Biochemist: How does this 79-residue minibinder sit on its target, a HIT domain-containing protein from Cytobacillus?

Starting design: GRFRLIARGDSDDDFGAAMRRAVAALYDAFARAYGNDDVDNVEFVIFDFDDDDYYMLIIYYNRRTNDFRYYLYRYDDDN

Target: MNSCAICEKQFTHKREVIYSNDRWMLVAVESRTALGYLHLETKRHIEHWHDLNEAEQHDFFHIVKVVEIALKEVIGSERLYMTSMNELVRHLHFHLIPRLKGSAKRGLPFISEVIGGAPSVSLKEMDWVKGLKTHFVQV

Backbone model:
Amino acid sequence: MNSCAICEKQFTHKREVIYSNDRWMLVAVESRTALGYLHLETKRHIEHWHDLNEAEQHDFFHIVKVVEIALKEVIGSERLYMTSMNELVRHLHFHLIPRLKGSAKRGLPFISEVIGGAPSVSLKEMDWVKGLKTHFVQV
Amino acid sequence: GRFRLIARGDSDDDFGAAMRRAVAALYDAFARAYGNDDVDNVEFVIFDFDDDDYYMLIIYYNRRTNDFRYYLYRYDDDN
């Protein structure tokens, strides 16, 4: 069985998990400085969007709706972008990237700027993570 | 509700040409952040969510041949 970095990280339980169910895991991205930056990962080891089954697609929409609302309330975001690029890590996952008011960029240029930012911060200043977790208690 | 295809194309149209340039930059950002394996074929799935306006853009990009295809979907929340 080939190793997968995401499967291994999900098994070890060392990351800041905001929400998890049978099909998806939502985690805070410790290595990035952008406020509200999250990963949404499939639990099943699949590589492509078209590999999702109906239950996974249904859950995806509901989770993202909760995240969008929670981010607006907790950090004042105006928009949520999500992006996946396969072939570098062959386990389907999304980078969730909220855009705050006053950003000079939008869309793909903004997404690229955030993803390309230098990893530099710990989760010590992660009060927004606690706020997000509270929104998932009612789910 | 479901995502419905509302547009598709390649880099011959103005939107596709702009998207190819933008995703080339996005690939470079990913490669810098997560490692550069120099892969030929890349699939991007990109969502843009704002209240009731949900869009999904699926992009297939062959970095060796410059072949580029995009598929733009809009979420149709009709019950």

Structural biologist: Its second strand pairs with target L80, M82, S84 and N86, while its helix lies against target M85, H95, L108, S112 and I115. All structures and binding outcomes here are predictions, untested by experiment.

Biochemist: Binder F30 rests on target T83, M85, H95 and I115. What does F30->Y do?

Structural biologist: It scores about level with the start, which remains the running best. Tyrosine keeps those contacts and hydrogen-bonds to target T83, but packing lost elsewhere may offset that gain.

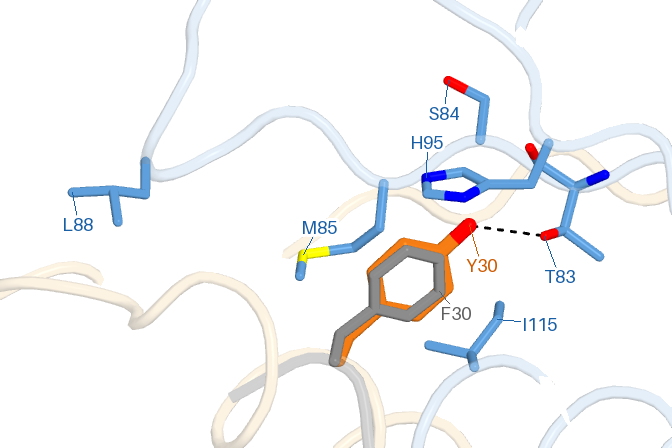
F30->Y beside target T83, M85, H95 and I115, with the old side chain gray, the new orange and target residues blue. Throughout, dashed lines are the polar contacts of just the one model drawn; the text follows the consensus of the predictions, so the two can differ.

Biochemist: And N41->H + I46->Y? Binder N41 grazes target E87, and I46 touches target L108.

Structural biologist: The pair underperforms the start in silico. Histidine stays peripheral, while tyrosine adds target Y81 and I111. Binder F49 loses its backbone bond to target L80, so the larger ring may disturb strand pairing, though neither substitution is isolated.

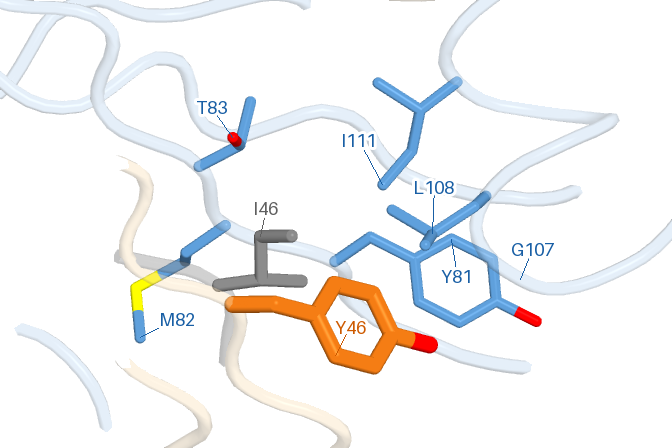
I46->Y near target Y81, L108 and I111.

Biochemist: F30->Q + F47->H changes binder F30 again, plus a ring contacting target W49, F60, M82 and F94.

Structural biologist: That scores far below the start, with no reliable binding arrangement predicted. Making both hydrophobic residues polar probably suits these largely nonpolar patches poorly.

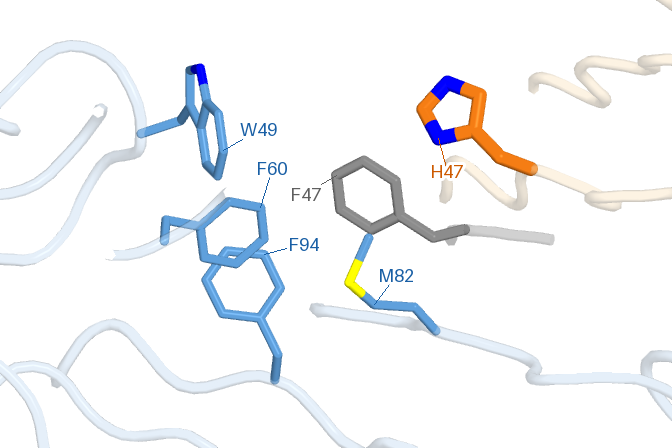
F47->H among target W49, F60, M82 and F94.

Biochemist: What about L26->I + F30->P? Binder L26, a helical turn from F30, touches target S112 and hydrogen-bonds to it through the backbone.

Structural biologist: This falls far below the start, and its placement is uncertain. Proline removes the ring and may disrupt the helix, while beta-branched isoleucine could contribute.

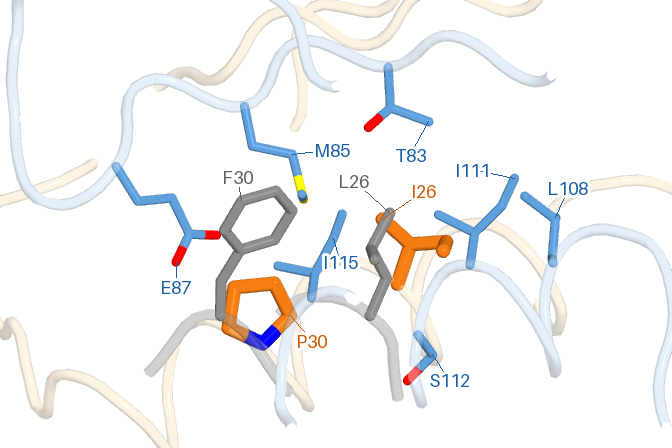
L26->I + F30->P near target M85, S112 and I115.

Biochemist: Binder Y54, on the third strand, hydrogen-bonds to target E68. How does Y54->G fare?

Structural biologist: It scores above the start and becomes the running best. Glycine makes no lasting target contact, but binder F30 gains target S84, binder V39 reaches target L88, and the backbone of binder V45 bonds to target T83. Some other packing disappears. Removing the ring may let the binder settle differently.

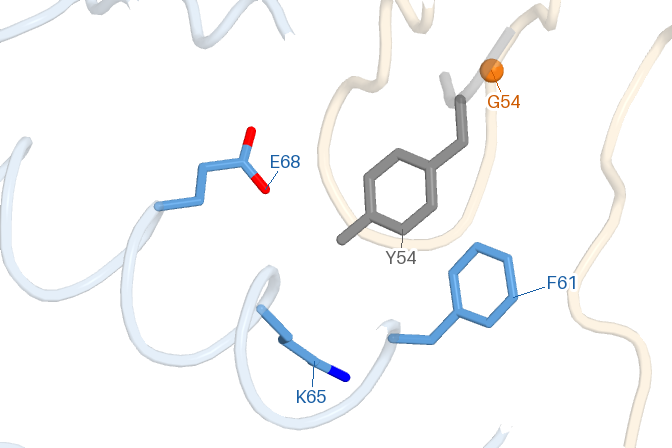
Y54->G near target F61, K65 and E68.

Biochemist: With G54 carried forward, what about F3->Y, where the binder's first strand meets target F61?

Structural biologist: It underperforms the running best badly in silico. Tyrosine still touches F61, though binder F30 loses target S84. Such small contact changes don't explain the drop.

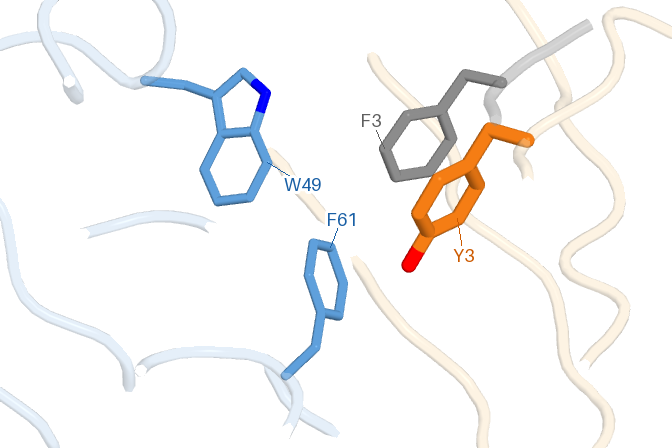
F3->Y beside target W49 and F61.

Biochemist: In a binder loop, the backbone of D51 bonds to target E68. What happens with D51->L?

Structural biologist: The design scores far below the running best and cannot be placed reliably. Aspartate may support the loop's shape or suit its charged surroundings better than leucine.

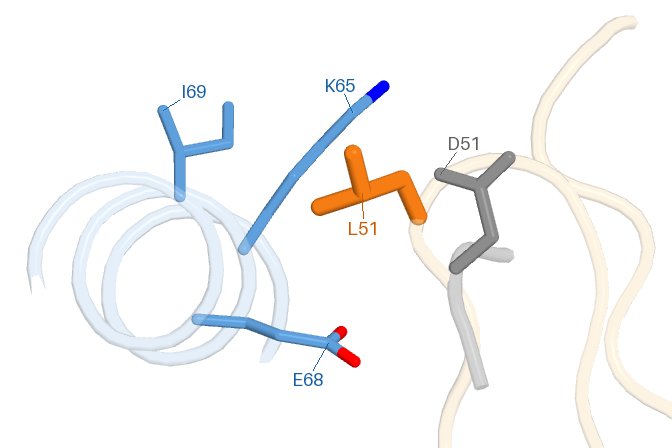
D51->L near target K65, E68 and I69.

Biochemist: D48->W replaces a second-strand residue that salt-bridges to target R79 and rests against target Y81.

Structural biologist: It lands far below the running best, without a trustworthy complex. Losing the charge pair while adding bulk is a plausible cause.

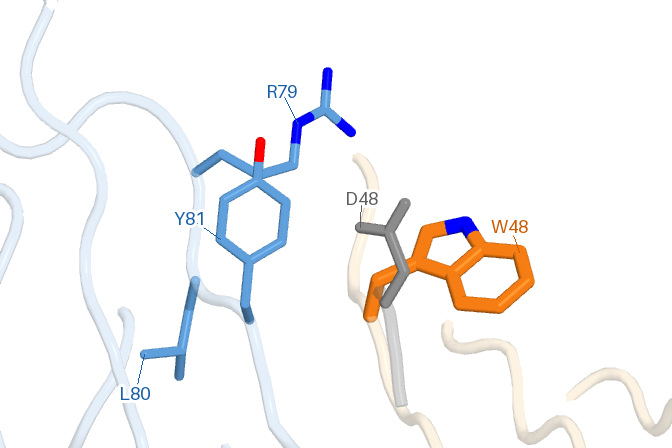
D48->W beside target R79, L80 and Y81.

Biochemist: On that strand, binder F44 touches target M85, and D50 sits near the like-charged target E68. How about F44->H + D50->Q?

Structural biologist: In silico, it greatly underperforms the running best, and no dependable pose emerges. Any relief of repulsion may be outweighed by a more polar ring against methionine, but the effects aren't separated.

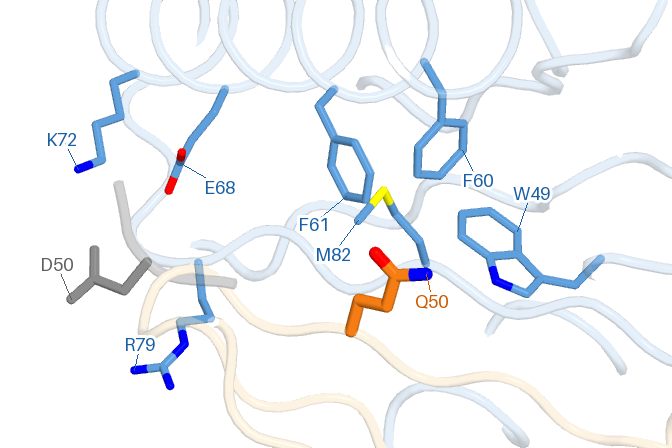
D50->Q, overlaid on the earlier design's pose, near target E68, K72 and R79.

Biochemist: And D38->I, at a binder loop position that just brushes target L88?

Structural biologist: It scores far below the running best. Isoleucine finds no steady partner, and binder Y34 loses target V89 and its hydrogen bond to target H93. The loop may help position that neighboring ring.

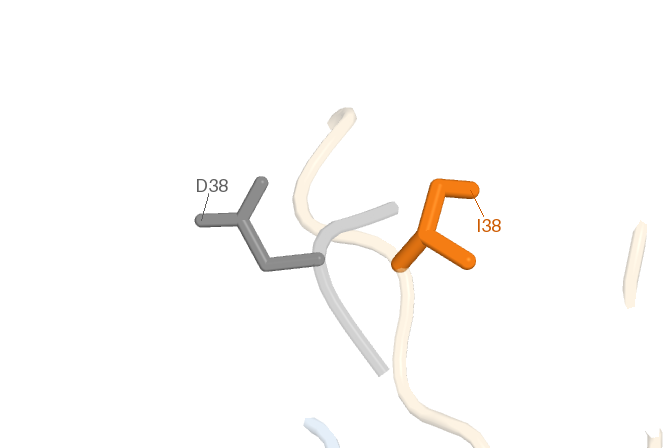
D38->I, with no target residue close enough to draw.

Biochemist: A31->G + F44->A changes a helix residue skimming target M85 and L88, along with the ring on M85.

Structural biologist: Together they score far below the running best, leaving the binding geometry unresolved. Glycine could loosen the helix, and alanine could leave a cavity.

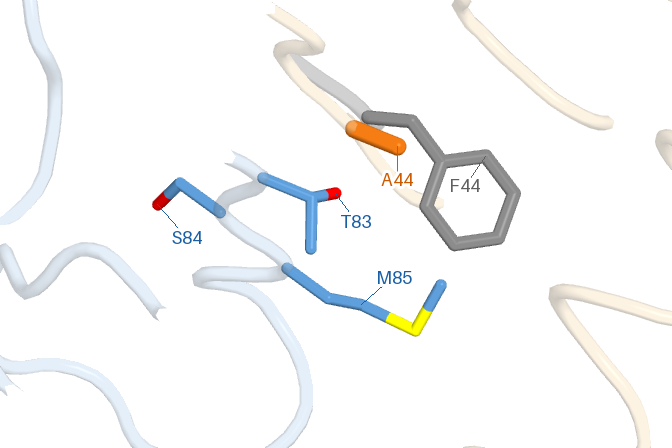
F44->A beside target T83, S84 and M85.

Biochemist: What of Y34->T + F49->E? Binder Y34 contacts target L88 and V89 and hydrogen-bonds to H93 and H95, while binder F49 meets target F61 and M82.

Structural biologist: This heavily underperforms the running best in silico, with no convincing placement. Threonine probably lacks tyrosine's reach, and glutamate brings charge to a hydrophobic patch. Either could be responsible.

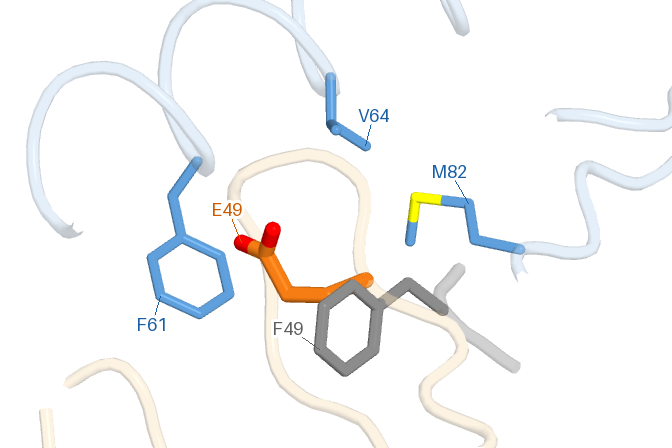
F49->E, overlaid on the earlier design's pose, near target F61, V64 and M82.

Biochemist: How does F44->L do alone, at that contact with target M85?

Structural biologist: It comes in far below the running best. Leucine still touches M85, but binder L26 loses its bond to target S112, and binder F30 loses target S84. Phenylalanine's shape may help seat the helix, which would also fit the histidine and alanine designs.

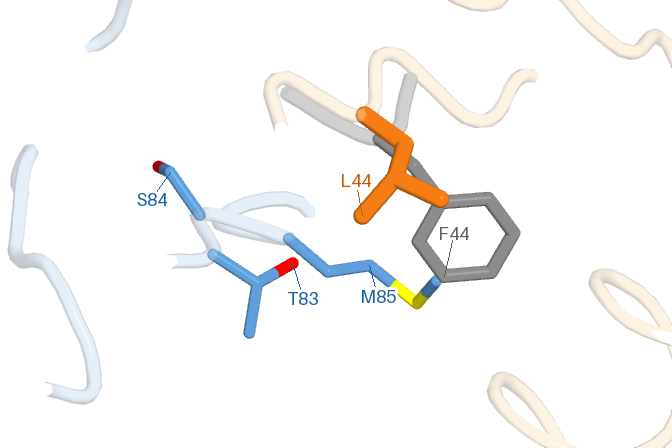
F44->L beside target T83, S84 and M85.

Biochemist: Nearby, binder V42 lies against target M85 and E87. What does V42->Y give?

Structural biologist: A design scoring far below the running best. Tyrosine keeps both contacts and adds a backbone bond to E87, yet the binder's helix loses interactions with target S84, V89 and S112. The bulk may displace it.

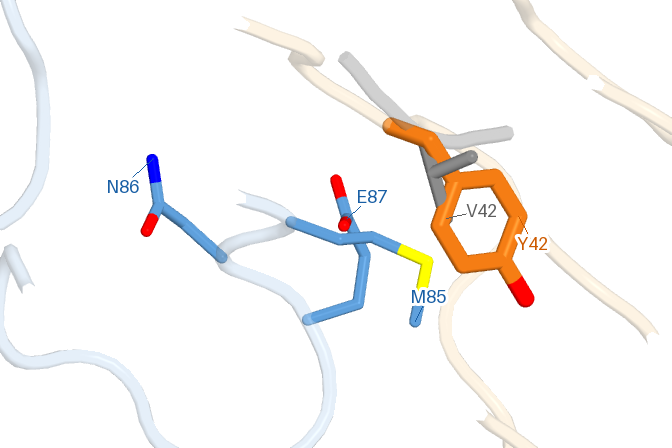
V42->Y near target M85, N86 and E87.

Biochemist: Consider A33->Y + V39->A. Binder A33, in the helix, touches target I115, and V39, in the loop, touches target E87 and L88.

Structural biologist: The pair outperforms the running best in silico, so both are carried forward. Tyrosine keeps I115, reaches target H95 and hydrogen-bonds to target H39, while alanine retains valine's partners. The added reach may explain the gain, but neither substitution appears alone.

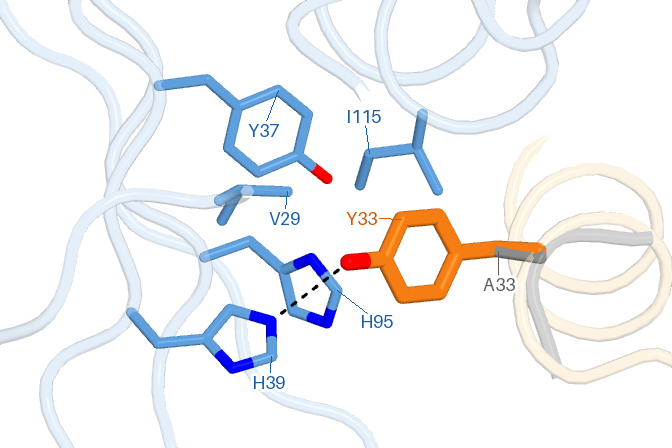
A33->Y among target V29, Y37, H39, H95 and I115.

Biochemist: Earlier in the helix, binder A22 rests on target L108. What about A22->D?

Structural biologist: It scores above the running best and replaces it. Aspartate keeps L108 and adds target P109. Binder Y33 gains target V29 and Y37, while binder M56 loses target W49. D22 forms no salt bridge with the target, so a small helix shift may be the reason.

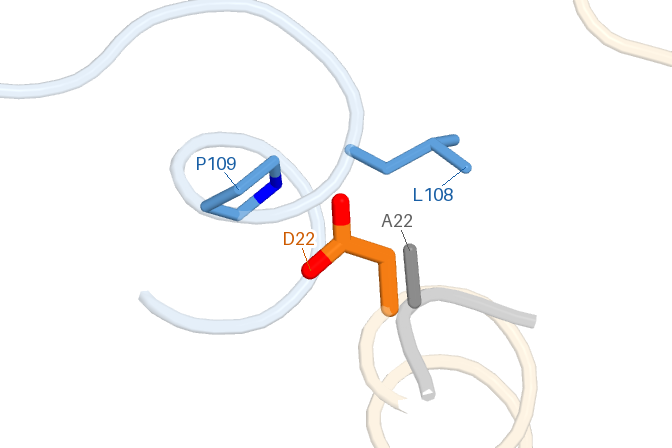
A22->D beside target L108 and P109.

Biochemist: Which design is best overall?

Structural biologist: The one carrying A22->D + A33->Y + V39->A + Y54->G. It scores far above the start, with a confidently predicted interface.

Final design: GRFRLIARGDSDDDFGAAMRRDVAALYDAFARYYGNDDADNVEFVIFDFDDDDGYMLIIYYNRRTNDFRYYLYRYDDDN

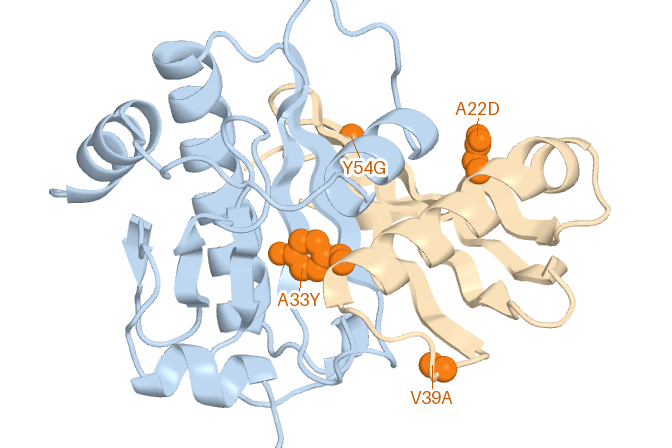
The final complex, with the target pale blue, the binder pale orange and side chains differing from the start as orange spheres.

Biochemist: So what does this target want from a binder?

Structural biologist: The predictions favor a strand paired along target M82 to N86, with compact V42 and aromatic F44 against target M85. They keep binder I46 beside target L108, hydrophobic F47 and F49 around target F61 and M82, and acidic D48 and D51 facing target R79 and K72.

On the binder's helix, they favor phenylalanine or tyrosine at 30, aspartate at 22, and tyrosines at 33 and 34 reaching target H39, H93 and H95. Small residues suit binder 39 and 54. The evidence for 33, 34, 39, 46, 47 and 49 comes only from contacts and paired substitutions.

They disfavor extra bulk at binder 42 or 48, a hydroxyl on F3, hydrophobic replacements for loop residues D38 and D51, and removal of the central aromatic rings. An added contact appears worthwhile only when the strand and helix both stay seated.